The target is a peptide ABC transporter substrate-binding protein from Cyanobacteriota.

Target sequence: MAKDCLIEPLNDTQPDSDPTDDRENREPVRIMVVGSRQGITTVVNWLVRLGFAQMADWSDLQRAPNTGQWMRVLTKWLHKN

Starting antibody Fv, numbered sequentially along each chain: VH: DVQLQESGPSLVKPSQTLSLTCSVTGDSVTSGLQSWIRKFPGNRLEYMGYVDSDGLTAYNPSLKSRISITRDTSKNQYYLDLNSVTTEDTATYYCANMDDFYWGQGTLVTVSA VL: DIVLTQSPATLSVTPGNSVSLSCRASQSVQKNLHWYQQKSHESPRLLIKYATTRASGIPSRFSGSGSGTDFTLSINSVETEDFGMYFCQQDFTEKFTFGGGTKLEIK

All structures and binding effects described here are computer predictions, not laboratory measurements.

Heavy-chain Asp52 forms a salt bridge with target Arg37, while heavy-chain Thr57 grazes that arginine and light-chain Asn32 grazes target Arg63. Would binding be better or worse after changing Asp52 to Lys, Thr57 to Phe and Asn32 to Gly?

Result: Worse, the prediction says, with no reliable placement on the target. Lysine probably repels Arg37, though the three effects cannot be separated. The starting design remains the parent.

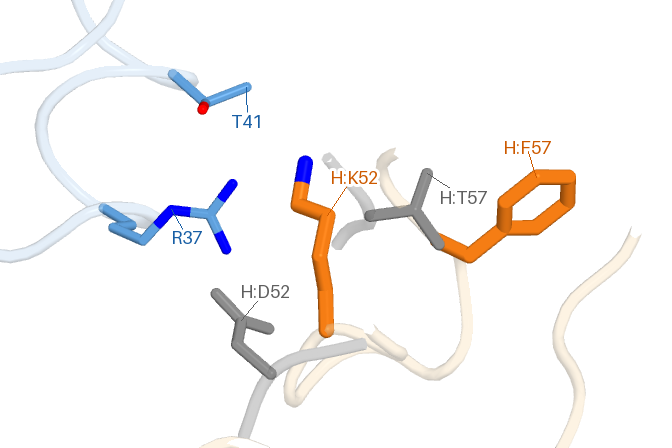
Heavy-chain Asp52 to Lys and Thr57 to Phe, overlaid on the parent near target Arg37 and Thr41, with old side chains gray, new ones orange and target residues blue. The close-ups each come from a single predicted structure, whose polar contacts are dashed; the description keeps to bonds found in a majority of the models.

In the light chain, Glu94 pairs with target Arg37, Lys95 pairs with target Asp60, and Asn32 brushes target Arg63. If you tried Asn32 to Asp, Glu94 to His and Lys95 to Arg, what would you anticipate?

Result: A predicted decline, with no dependable complex. Losing the acid at 94 is one plausible cause.

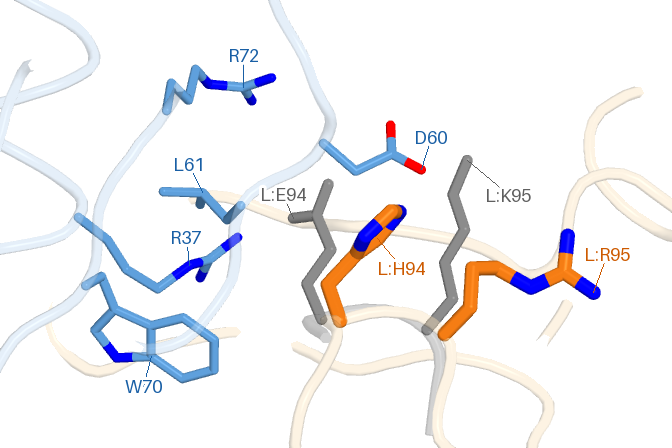
Light-chain Glu94 to His and Lys95 to Arg, overlaid on the parent near target Arg37, Asp60, Leu61, Trp70 and Arg72.

Heavy-chain Leu33, in CDR-H1, makes no lasting target contact. Would you expect Leu33 to Trp to destabilise the complex?

Result: No, it is likely stabilised. The broad indole reaches target Arg37, Leu61 and Trp70, apparently filling space that leucine cannot, although two CDR-H2 contacts lapse. This design becomes the parent.

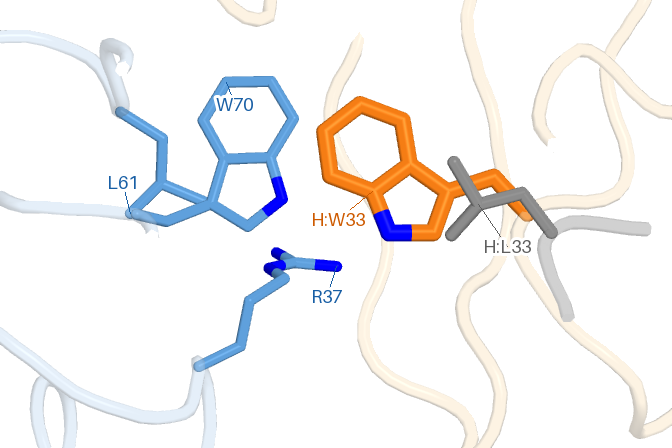
Heavy-chain Leu33 to Trp, with target Arg37, Leu61 and Trp70.

Heavy-chain Tyr50, in CDR-H2, lies against target Arg37 and hydrogen bonds to it. Would binding be better or worse after Tyr50 to Asp?

Result: Much worse, by prediction, and the binder finds no convincing position. An acid might seem a natural partner for arginine, but it evidently cannot replace the ring's packing. The parent keeps tyrosine.

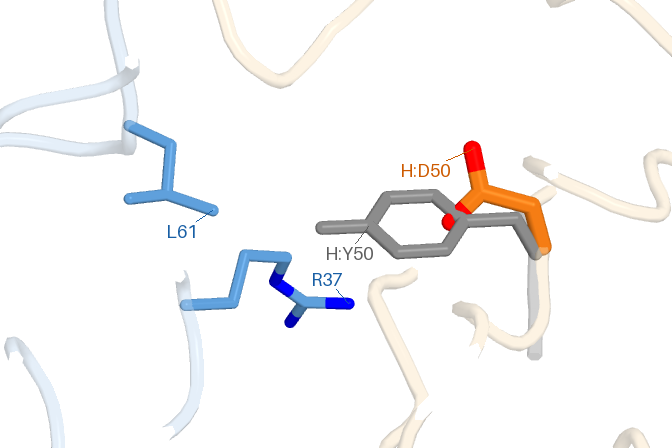
Heavy-chain Tyr50 to Asp, overlaid on the parent near target Arg37 and Leu61.

Light-chain Glu94, in CDR-L3, now pairs with target Arg72, hydrogen bonds to target Leu61's backbone and sits near the like-charged target Asp60. What would you anticipate from Glu94 to Arg?

Result: A steep predicted decline, without a credible complex. Any attraction to Asp60 is probably outweighed by bringing positive charge near target Arg37 and Arg72. Glutamate stays.

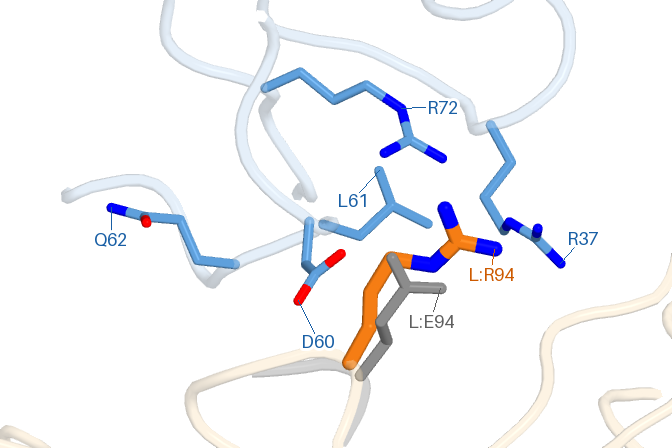
Light-chain Glu94 to Arg, overlaid on the parent near target Arg37, Asp60, Leu61, Gln62 and Arg72.

Heavy-chain Trp33 rests against target Arg37, Leu61 and Trp70. Would you expect Trp33 to Arg to destabilise the complex?

Result: Yes, likely severely, and no clear binding arrangement emerges. A positive side chain presumably suits neither the hydrophobic patch nor its flanking arginines. Tryptophan stays.

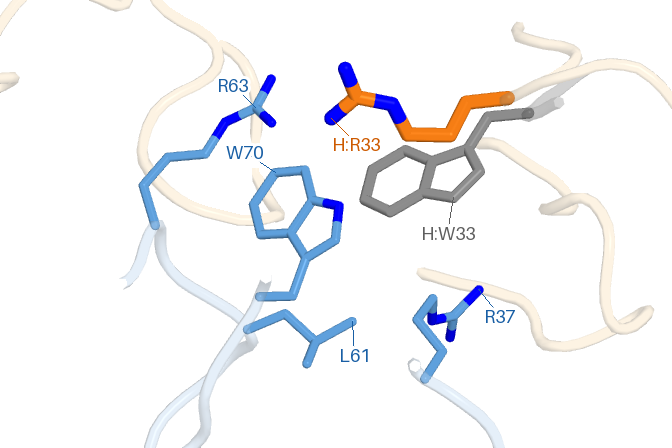
Heavy-chain Trp33 to Arg, overlaid on the parent near target Arg37, Leu61, Arg63 and Trp70.

Heavy-chain Tyr50 offers target Arg37 both a ring and a hydrogen bond. Would binding be better or worse after Tyr50 to Phe?

Result: Better, in the prediction. The ring still meets Arg37, heavy-chain Trp33 gains target Arg63, and heavy-chain Leu56 settles against target Arg37 and Gln38. The hydroxyl appears dispensable. This is the new parent.

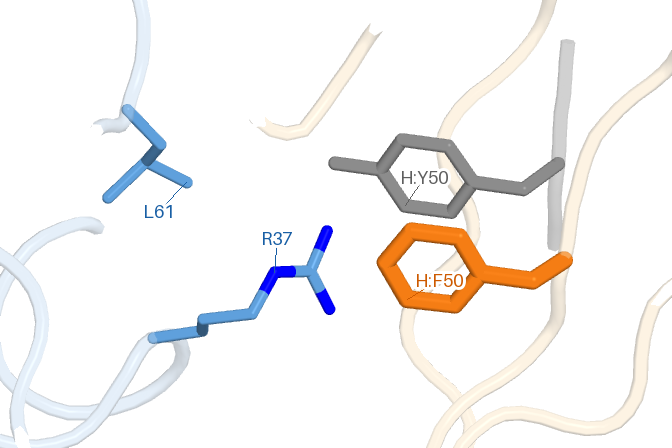
Heavy-chain Tyr50 to Phe, with target Arg37 and Leu61.

Light-chain Tyr50, in CDR-L2, hydrogen bonds to target Arg63. If you changed this Tyr50 to Trp, what would you anticipate?

Result: A large predicted decline. Tryptophan holds no target contact, light-chain Asn32 loses Arg63, and light-chain Glu94 loses target Trp70. The larger ring may fit poorly and disturb its neighbours, so it is not kept.

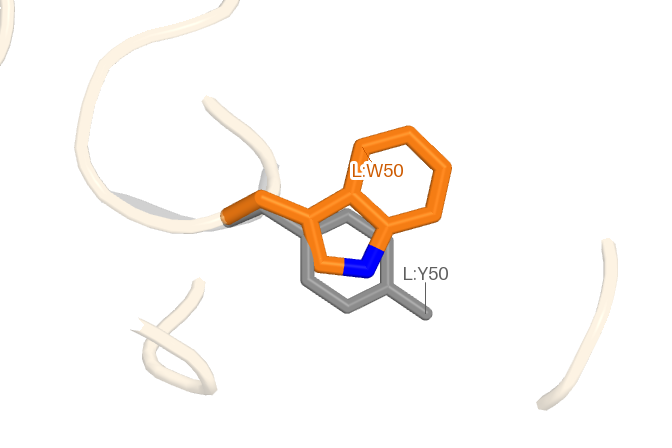
Light-chain Tyr50 to Trp, with the parent overlaid on the new complex and no target residue close enough to draw.

Heavy-chain Asp54, in CDR-H2, touches target Gln38. Would you expect Asp54 to Leu to destabilise the complex?

Result: Yes, probably greatly. Leucine still touches Gln38, but heavy-chain Leu56 and Thr57 let go of target Arg37, while other contacts rearrange. Aspartate may help shape the loop or attract the arginine, and it is retained.

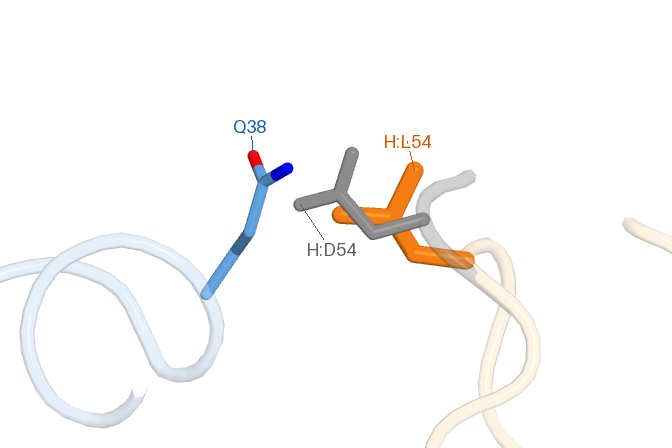
Heavy-chain Asp54 to Leu, with target Gln38.

Heavy-chain Asp52 pairs with target Arg37, which heavy-chain Ala58 only skims. Light-chain Phe92 contacts target Gln62 and the backbone of target Arg63. Would binding be better or worse after Asp52 to Gly, Ala58 to Thr and Phe92 to Leu?

Result: Far worse, as modelled. Leu92 preserves the old contacts and Thr58 hydrogen bonds to Arg37, but Gly52 hardly reaches it. Losing that salt bridge may contribute, even though heavy-chain Asp54 supplies another. The parent stands.

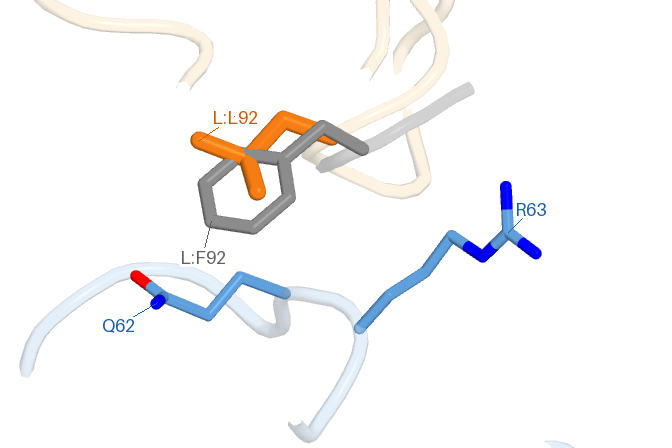
Light-chain Phe92 to Leu, with target Gln62 and Arg63.

Light-chain Tyr50 hydrogen bonds to target Arg63, light-chain Asp91 pairs with that arginine, and light-chain Glu94 pairs with target Arg37. What would you anticipate from Tyr50 to His, Asp91 to Glu and Glu94 to Ser?

Result: A sharp predicted decline, with no trustworthy complex. Altering the partners of both arginines at once may be too disruptive, but no single change can be blamed. None is kept.

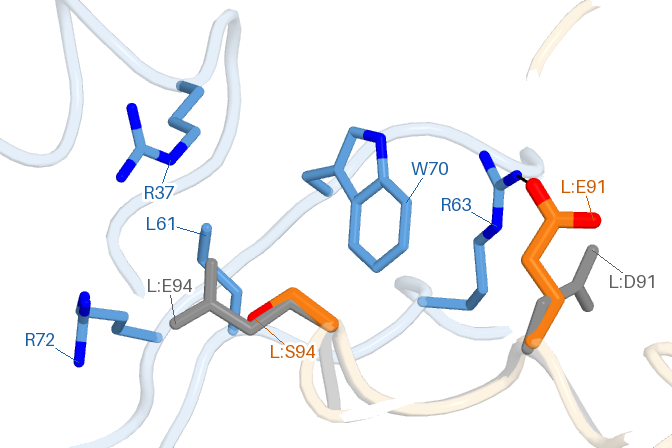
Light-chain Glu94 to Ser and Asp91 to Glu, with target Arg37, Leu61, Arg63, Trp70 and Arg72.

Heavy-chain Phe50 leans on target Arg37. Would you expect Phe50 to Glu to destabilise the complex?

Result: Yes, that is likely. Glutamate forms a salt bridge with Arg37, but the binder shifts, heavy-chain Asp52 loses its own bridge, and heavy-chain Trp33 leaves target Arg63 and Trp70. The ring seems more useful than another acid, and stays.

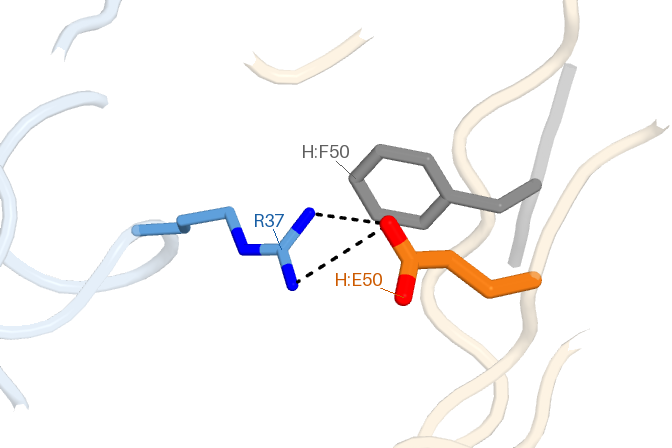
Heavy-chain Phe50 to Glu, with target Arg37.

Heavy-chain Asp54 still sits against target Gln38. Would binding be better or worse after Asp54 to Ser?

Result: Worse, according to the prediction. Serine keeps the Gln38 contact, but the backbone bond from heavy-chain Thr57 to target Arg37 disappears, as it does with leucine. Polarity alone seems insufficient, and aspartate remains.

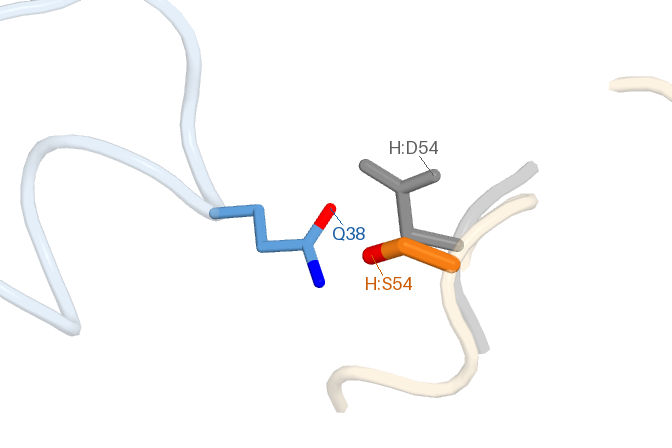
Heavy-chain Asp54 to Ser, with target Gln38.

Light-chain Tyr50 retains its hydrogen bond to target Arg63. If you tried Tyr50 to Val, what would you anticipate?

Result: A predicted decline. Valine makes no persistent target contact. With both smaller and larger replacements faring worse, tyrosine's shape and reach seem to suit this spot, and it stays.

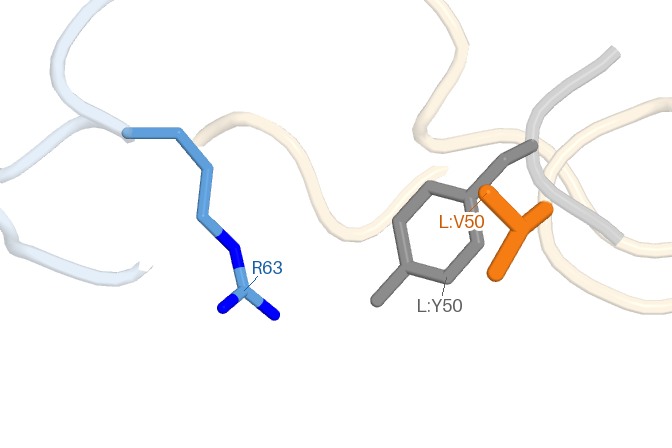
Light-chain Tyr50 to Val, with target Arg63.

In CDR-L1, light-chain Gln30 grazes target Pro65 and light-chain Asn32 contacts target Arg63. Heavy-chain Asp100 has no regular target contact. Would you expect Gln30 to Leu, Asn32 to Phe and Asp100 to Lys to destabilise the complex?

Result: No, it is likely stabilised. Leu30 meets Pro65, Phe32 spreads across target Arg63, Ala64 and Gly68, and light-chain Phe96 gains target Trp70. Lys100 makes no steady contact, and light-chain Tyr50 loses its hydrogen bond. Added nonpolar packing may explain the gain, though no change is isolated. All three enter the parent.

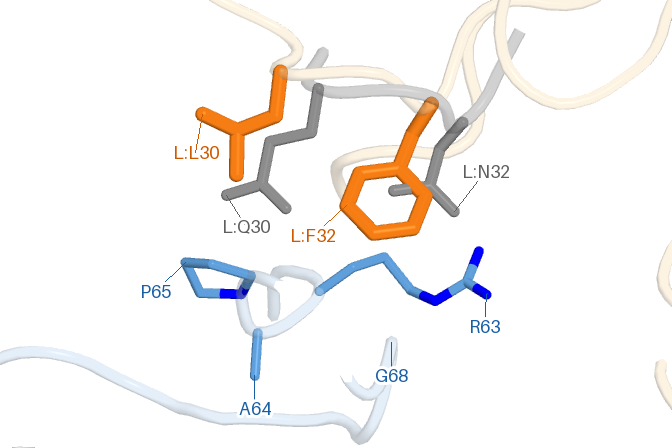
Light-chain Asn32 to Phe and Gln30 to Leu, with target Arg63, Ala64, Pro65 and Gly68.

Heavy-chain Gln34, in CDR-H1, does not consistently touch the target. Would binding be better or worse after Gln34 to Trp?

Result: Neither, it is predicted to be similar. Tryptophan also stays clear of the target, presumably leaving the interface undisturbed. The parent is unchanged.

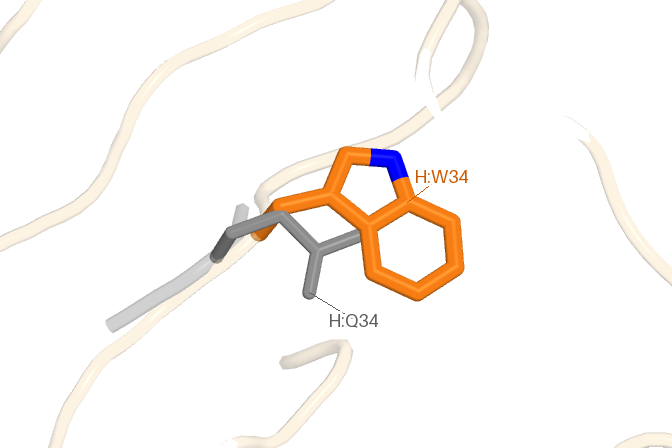
Heavy-chain Gln34 to Trp, with no target residue close enough to draw.

The best design carries heavy-chain Leu33 to Trp, Tyr50 to Phe and Asp100 to Lys, plus light-chain Gln30 to Leu and Asn32 to Phe. It is predicted to bind far better than the start, with moderate confidence in its interface.

Final sequence: VH: DVQLQESGPSLVKPSQTLSLTCSVTGDSVTSGWQSWIRKFPGNRLEYMGFVDSDGLTAYNPSLKSRISITRDTSKNQYYLDLNSVTTEDTATYYCANMDKFYWGQGTLVTVSA VL: DIVLTQSPATLSVTPGNSVSLSCRASQSVLKFLHWYQQKSHESPRLLIKYATTRASGIPSRFSGSGSGTDFTLSINSVETEDFGMYFCQQDFTEKFTFGGGTKLEIK

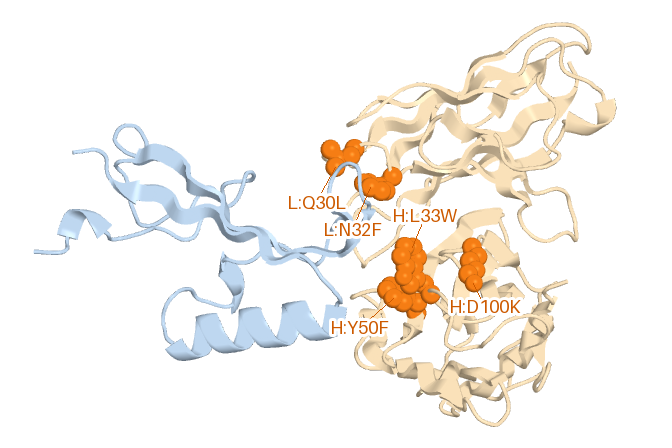
The final complex, with the target pale blue, the binder pale orange and changed side chains as orange spheres.

The predictions favor surrounding target Arg37 and Arg63 with both acids and aromatic rings. For Arg37, that means heavy-chain Phe50 and Asp52 with light-chain Glu94. For Arg63, it means heavy-chain Trp33, which also covers target Trp70, with light-chain Asp91 and Phe32. Light-chain positions 92 and 94 bond to the target's backbone, and nonpolar side chains at light-chain 30 and 32 appear to suit the stretch around target Pro65.

The predictions also favor keeping heavy-chain Asp54 and light-chain Tyr50. They argue against positive charge at heavy-chain 33 or light-chain 94, and against trading the ring at heavy-chain 50 for an acid, even one that makes a salt bridge.